# Reading a Minibinder Interface, One Substitution at a Time

The target is a nuclear transport factor 2 family protein from Capnocytophaga, possibly one domain of a longer chain.

Target sequence: MKELLVTYYKGFAQKANWEQTLDEDFVFIMNDGEPLLGKQAYVKMCRNFCKNYQTMRVNQTIIEGDNAFVLGNYDWILPDGSTQSGNVAEIWKAENGLLKELKIYFHQ

The binder is an 86-residue helical minibinder. Both its structures and the outcomes below are computed, not measured, so whether any version really binds is unknown.

Starting design: SPLRRALAQAYEQRVTRLAKKISETDDPEKRRRWRKELSKTIRLLYEVGGSLALFKVAAYFSAFDNIDYDGLDLPPEIIAYLKSFA

In silico complex, binder last:
Amino acid sequence: MKELLVTYYKGFAQKANWEQTLDEDFVFIMNDGEPLLGKQAYVKMCRNFCKNYQTMRVNQTIIEGDNAFVLGNYDWILPDGSTQSGNVAEIWKAENGLLKELKIYFHQ
Amino acid sequence: SPLRRALAQAYEQRVTRLAKKISETDDPEKRRRWRKELSKTIRLLYEVGGSLALFKVAAYFSAFDNIDYDGLDLPPEIIAYLKSFA
């Protein structure tokens, strides 16, 4: 898990090699909403998302087996073009050496 | 307010479900009806959850190719914001 997350976050910031950490059947869930199914859908969302969202700053990581909890801070662009900061919590699940699931919770 | 958070969560779930249904249907009548309901639900969500709720919706929507943002019954500035993620 630790090496997967290091590769993911480093690759995400560098815009390279983060996609290979993801399982083809990857599942993304935002604030307990409708799951976004599949690696390709998630990668597309992330590439578009980065147009209005700066890279998350990781504050804390807790790893237990194939599960991880990550706390961070992010900046996002409001409809009026201004920037606001918020907190984010992420729950990762891995399976067979790949990231399988992300649940993300955005907070202000 | 616990009530406001519960309403925002319910509207977020409905918005994400409608987006998926619109992206998956080939029925133009269902797409039209669901787009109308989607626009209404986004307005309610923005009212209750503010800019953060809209940001989350914009991020989620950017995963789909056939939302047709210009066909949504929303203020032009909201449409422009949603499209900035696409």

Three of the binder's helices meet the target. Helix 1 runs beside a target loop, where Q13 and T16 hydrogen-bond to the backbone of D32 and E34, and K20 forms a salt bridge with E34. Helix 3 lies over a largely hydrophobic surface: L52 and F55 reach W76 and F106, A59 touches F49, and Y60 and A63 meet L36. Helix 4 brings Y81 to the stretch I77, L78 and P79, while S84 and F85 sit by N52. Each trial below is compared with the parent sequence, the best design so far.

## Helix 4 and the face of helix 3

Trial 1 is Y81S. In the parent sequence, Y81 hydrogen-bonds to the backbone of I77 and packs against I77, L78 and P79. The substitution is predicted to weaken binding greatly, so the parent sequence stays. The model offers no trustworthy placement for S81. Serine is probably too small to replace the ring's contact surface.

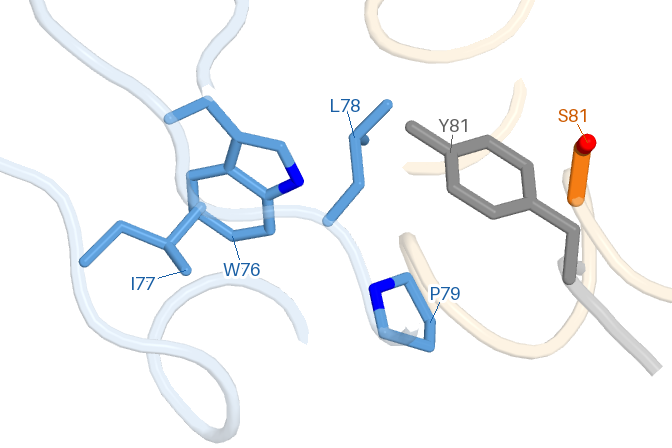
Y81S, with the old side chain in gray, the new one in orange and target residues W76, I77, L78 and P79 in blue. In every panel, a dashed line is a polar contact in that particular model; the description keeps to bonds found in a majority of the models.

Trial 2 joins Y60E + S62E on helix 3. Y60 packs against L36; S62 packs against N48 and hydrogen-bonds to it through its own backbone. The pair is computed to be strongly unfavorable and is dropped. Neither glutamate has a reliable modelled position. A charged side chain is likely a poor partner for L36, but the trial cannot divide the blame between the two.

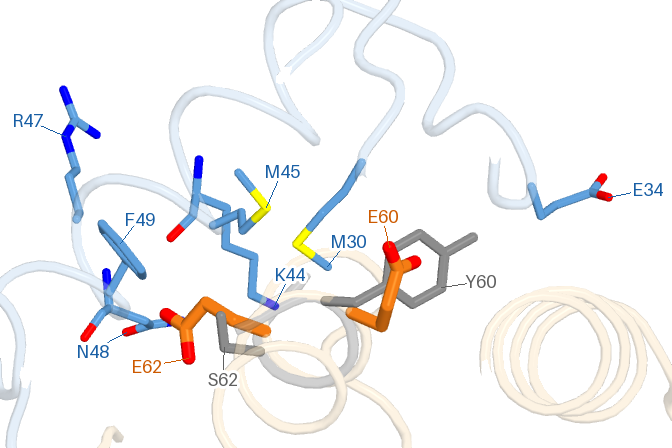
Y60E and S62E laid onto the earlier design's pose, with target residues M30, E34, K44, M45, R47, N48 and F49.

Trial 3 is S51N, at a helix 3 position where serine touches W76 and P79. The substitution is predicted to be harmless, neither gain nor loss, and is not carried forward. N51 keeps both contacts and adds L78, while Y60 gains a hydrogen bond to the backbone of E34. The contacts do not show why these additions bring no benefit.

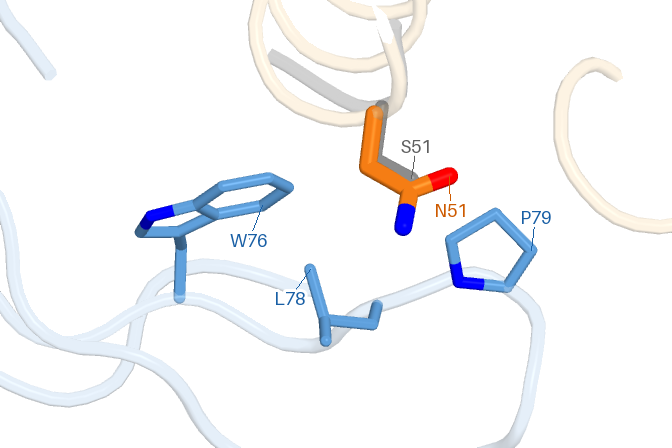
S51N, with target residues W76, L78 and P79.

Trial 4 is K56M. K56 lies along M30, N31 and F106. Predicted affinity hardly moves, and the lysine stays. M56 still covers M30 and F106 but leaves N31. Methionine is also long and flexible, which may be why the exchange costs so little.

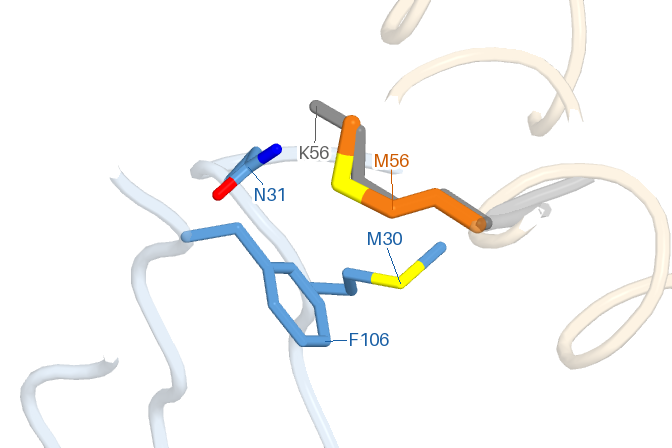
K56M, with target residues M30, N31 and F106.

Trial 5 returns to position 51 with S51G, removing the side chain that meets W76 and P79. The modelled interface neither improves nor deteriorates noticeably, and the parent sequence is kept. G51 only grazes L78 and P79. Since asparagine and glycine both score like serine, this side chain seems to contribute little.

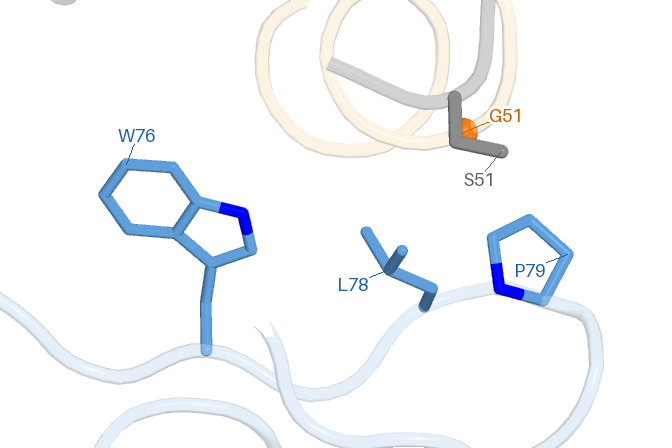
S51G, with target residues W76, L78 and P79.

## Helices 3, 1 and 4 around the loop and strands

Trial 6 is A59L. A59, midway along helix 3, touches only F49. The substitution is predicted to strengthen binding, and L59 enters the parent sequence. The leucine reaches M45, F49 and F106, and nearby Y60 now contacts M30 and the backbone of E34. A larger hydrophobic side chain plausibly suits these hydrophobic neighbors better than alanine's single methyl group.

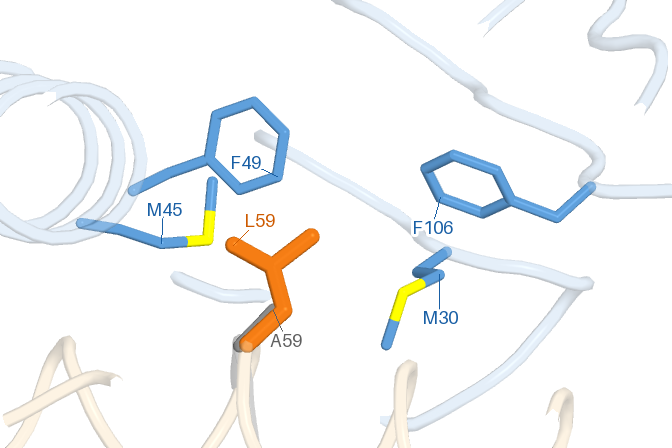
A59L, with target residues M30, M45, F49 and F106.

Trial 7 is K56R, tested beside the new L59. K56 still packs on M30, N31 and F106. The substitution is expected to leave affinity about where it was, so lysine remains. R56 meets the same three residues, and its positive charge is unchanged, which fits the flat result.

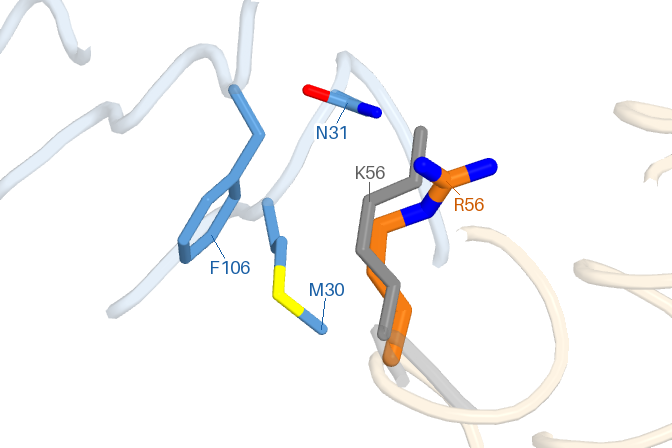
K56R, with target residues M30, N31 and F106.

Trial 8 is R17H on helix 1, where the arginine makes only marginal contact with E34. It is computed to be neutral, and R17 stays. H17 hydrogen-bonds to E34, but T16 loses its packing there and L52 lets go of F106 and H107. The new bond may simply be offset by those losses.

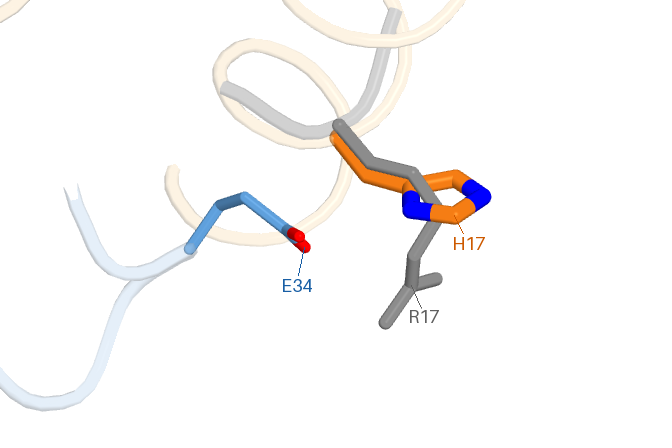
R17H, with target residue E34.

Trial 9 is Y81W, a second look at the tyrosine that bonds to the backbone of I77 and packs on I77, L78 and P79. The substitution is expected to reduce affinity, and Y81 remains. W81 still packs on L78 and P79 but has lost both contacts with I77. Aromatic bulk alone therefore seems insufficient; the tyrosine's hydrogen bond probably matters too.

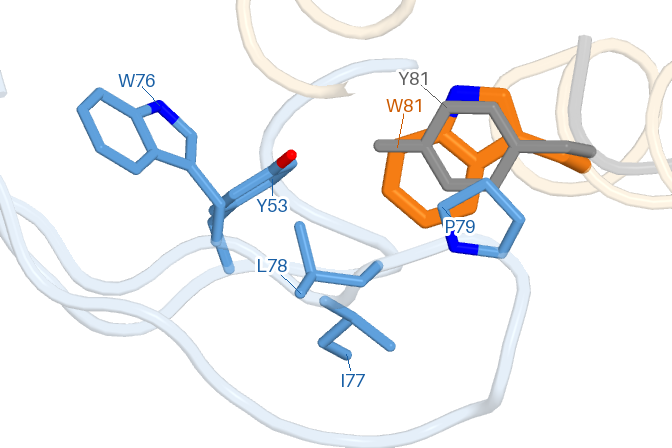
Y81W, with target residues Y53, W76, I77, L78 and P79.

## Helix 1, the loop after helix 3, and helix 3 again

Trial 10 combines E12Y + F64Y. E12, on helix 1, barely meets M30 and N31; F64, in the loop after helix 3, packs against L36. Together they are predicted to be very helpful, and both join the parent sequence. Y12 packs on M30, N31 and G33 and hydrogen-bonds to the backbone of M30, while Y64 keeps the L36 contact. Y12 gains far more contact, so it is the likelier source of the benefit, though this trial does not separate the two.

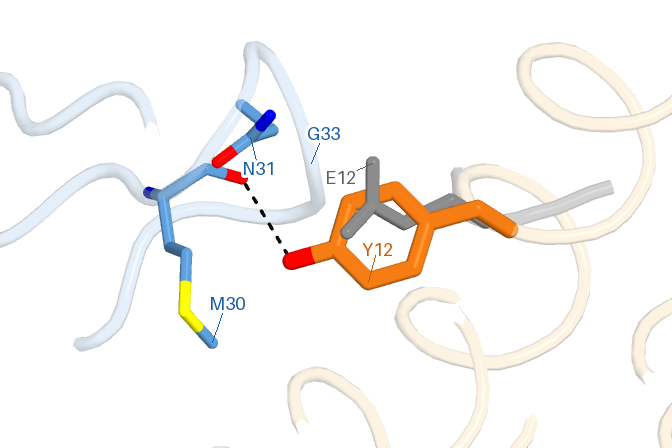
E12Y, with target residues M30, N31 and G33.

Trial 11 repeats K56R, now with Y12 and Y64 present. K56 packs on M30, N31 and F106 as before. This time the substitution is predicted to be harmful, and lysine is kept. R56 even gains a hydrogen bond to the backbone of F106, while L52 loses its contact with Q108. The contacts do not clearly explain the decline, but the same exchange was neutral in the earlier parent, so its effect appears to depend on the surroundings.

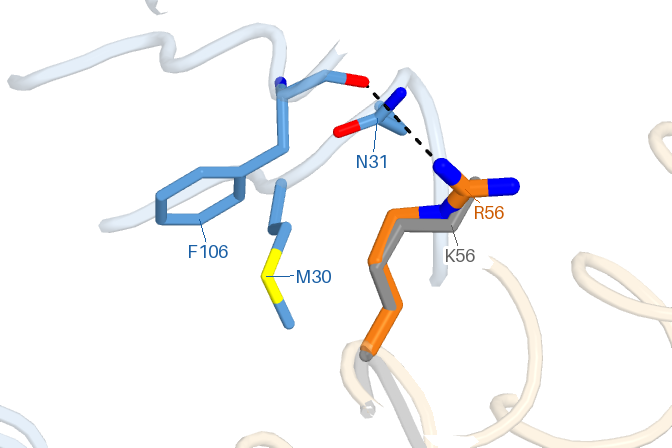
K56R in the newer parent sequence, with target residues M30, N31 and F106.

Trial 12 is L59M. L59 now packs on M30, M45, F49 and F106. The prediction is essentially unchanged, and leucine stays. M59 touches the same four residues. Both side chains are sizeable and hydrophobic, which probably makes them interchangeable here.

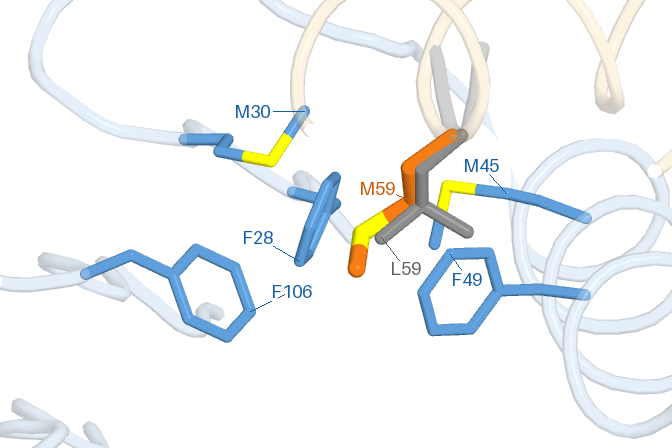
L59M, with target residues F28, M30, M45, F49 and F106.

Trial 13 is Q13S on helix 1, where Q13 hydrogen-bonds to the backbone of D32. The modelled interface deteriorates, and Q13 is retained. S13 only skims D32 and makes no hydrogen bond. Serine is shorter and likely cannot span the gap.

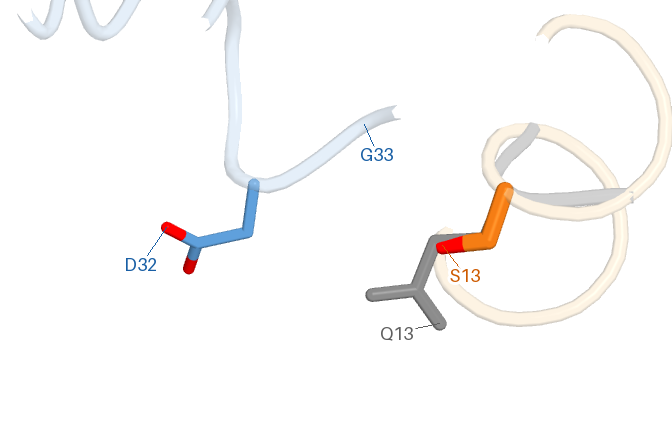
Q13S, with target residues D32 and G33.

Trial 14 is Y12T, replacing the tyrosine that packs on M30, N31 and G33 and bonds to the backbone of M30. It is predicted to weaken binding severely, and Y12 stays. T12 has no lasting contact with the target, and L59 and Y60 lose their touch on M30 and E34. Threonine is probably too small to cover this patch.

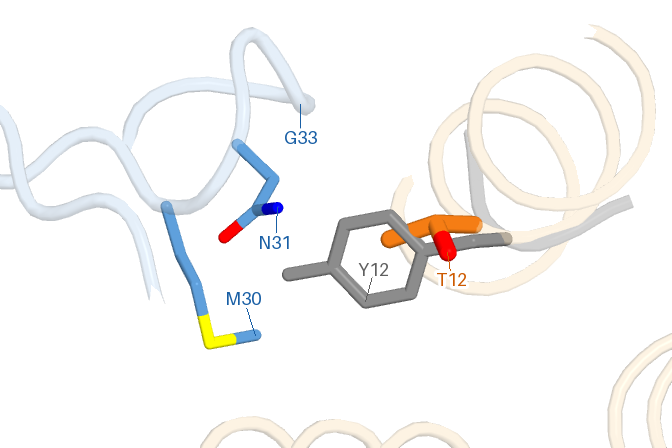
Y12T, with target residues M30, N31 and G33.

## Helix 3's aromatic contact and the helices on either side

Trial 15 pairs F55Y + D65N. F55 packs on F49, W76 and F106; D65, in the loop after helix 3, forms a salt bridge with K44. The pair is computed to be highly unfavorable and is rejected. Y55 keeps its contacts and adds Y74, while N65 hardly reaches K44. Asparagine has no charge to pair with lysine, a plausible part of the loss, but F55Y may also contribute.

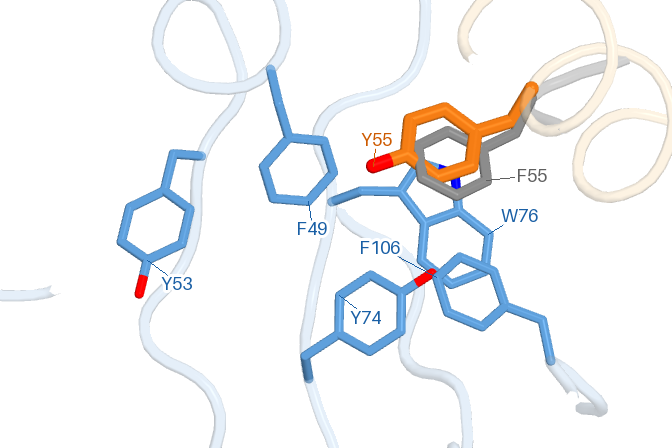
F55Y, with target residues F49, Y53, Y74, W76 and F106.

Trial 16 pairs Q9F + Y81L. Q9 hydrogen-bonds to the backbone of N31; Y81 bonds to that of I77 and packs on L78 and P79. Affinity is expected to fall sharply, and the parent sequence stands. F9 packs on N31, D32 and Y105, but L81 has no stable contact. Both new side chains lack the polar groups that made the old hydrogen bonds, a likely cost, though its split between the positions is unknown.

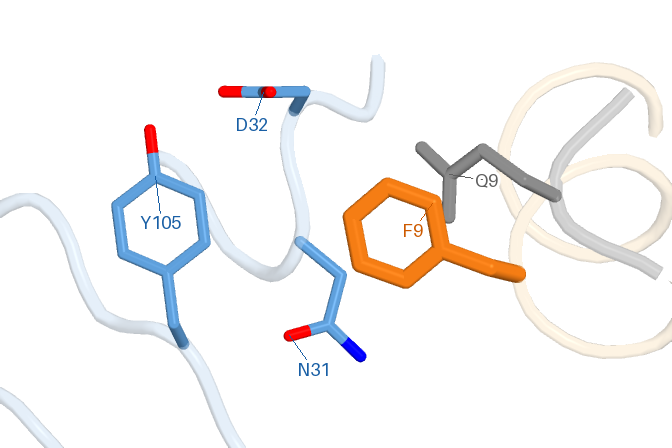
Q9F, with target residues N31, D32 and Y105.

Trial 17 pairs R17H + F55Y. R17 grazes E34, and F55 packs on F49, W76 and F106. The combination is predicted to be very harmful and goes no further. H17 hydrogen-bonds to E34, while Y55 exchanges F106 for L78 and P79. R17H was neutral alone in an earlier parent, so suspicion falls on F55Y, perhaps because it adds a polar group to a hydrophobic site.

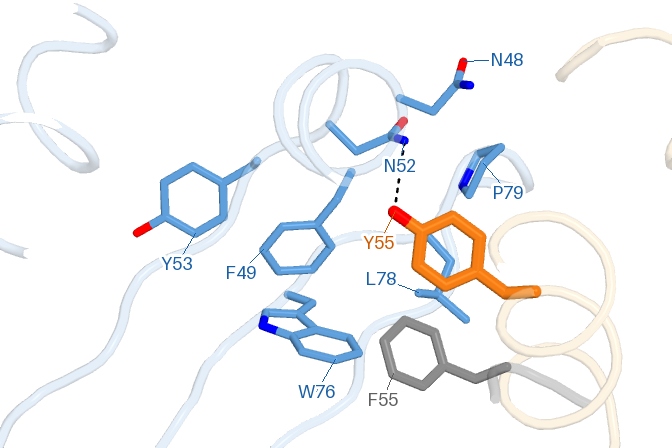
F55Y, with target residues N48, F49, N52, Y53, W76, L78 and P79.

## Helices 2 and 3 near P79

Trial 18 pairs Y46W + S51L. Y46, on helix 2, just brushes P79, and S51 now packs on L78. Together they are predicted to weaken binding markedly, and neither is kept. W46 finds no steady contact, L51 reaches L78 and P79, and L52 loses F106. The contacts do not say which substitution is responsible.

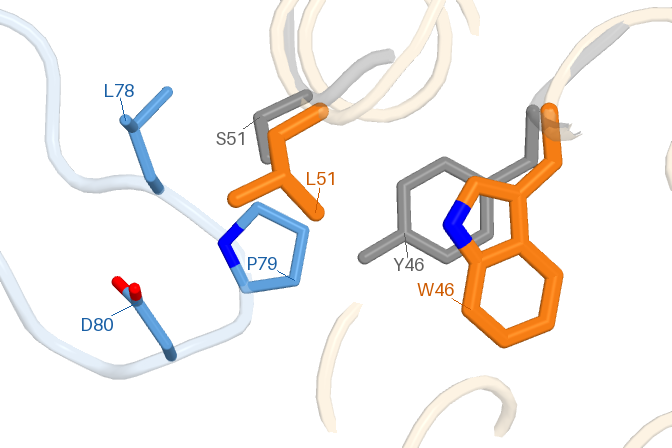
Y46W and S51L, with target residues L78, P79 and D80.

Trial 19 is L54I, on helix 3, where leucine packs against P79. The computed effect is negligible, and L54 stays. I54 holds the same contact, and A63 loses M45. The two side chains are similar in size and equally nonpolar, which fits the result.

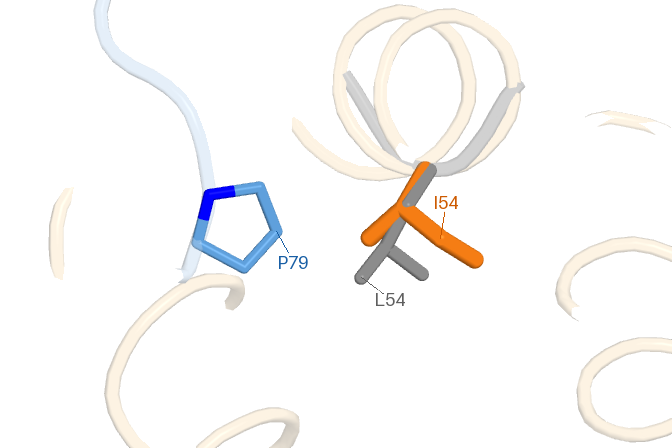
L54I, with target residue P79.

The best design is therefore the parent sequence that emerged from trial 10, carrying E12Y, A59L and F64Y. It is predicted to bind far more strongly than the starting design.

Final design: SPLRRALAQAYYQRVTRLAKKISETDDPEKRRRWRKELSKTIRLLYEVGGSLALFKVALYFSAYDNIDYDGLDLPPEIIAYLKSFA

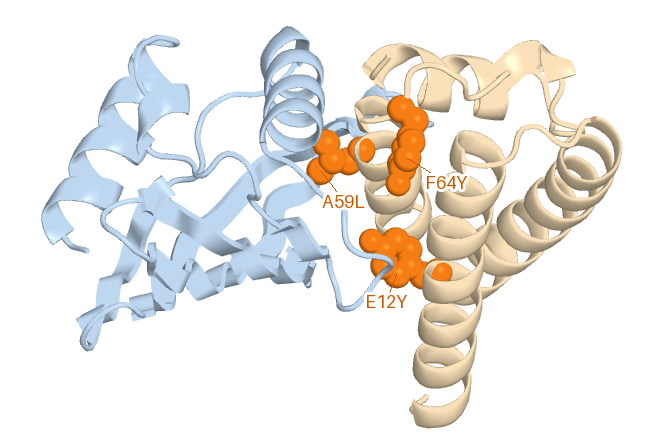
The whole final complex, with the target in pale blue, the binder in pale orange and the side chains that differ from the start as orange spheres.

## What this target wants from a binder

Along the target's loop, the predictions favor a large aromatic side chain with hydrogen-bonding ability at position 12, where tyrosine covers M30, N31 and G33, and threonine fails. They also favor glutamine at 13, long enough to reach the backbone of D32. Q9 may help through N31, but it was changed only alongside Y81.

On helix 3, position 59 favors a sizeable hydrophobic side chain among M30, M45, F49 and F106; leucine and methionine score alike. Phenylalanine looks preferable at 55, since both pairs containing F55Y fare badly, though neither isolates it. Lysine is a safe choice at 56: methionine was tolerated in the starting design, and arginine's effect varied with the parent. Position 51 accepts small changes, while leucine there remains in doubt.

On helix 4, tyrosine at 81 is the clearest preference. Serine and tryptophan each score worse alone, and leucine does so in a pair, which points to a need for both packing and the hydrogen bond to I77.

The predictions advise against shortening side chains that reach the loop, and against giving up Y81's hydrogen bond. Placing glutamates at 60 and 62, or removing the charge at 65 that faces K44, also looks risky, though those substitutions were only tried in pairs. The value of F64Y by itself remains open.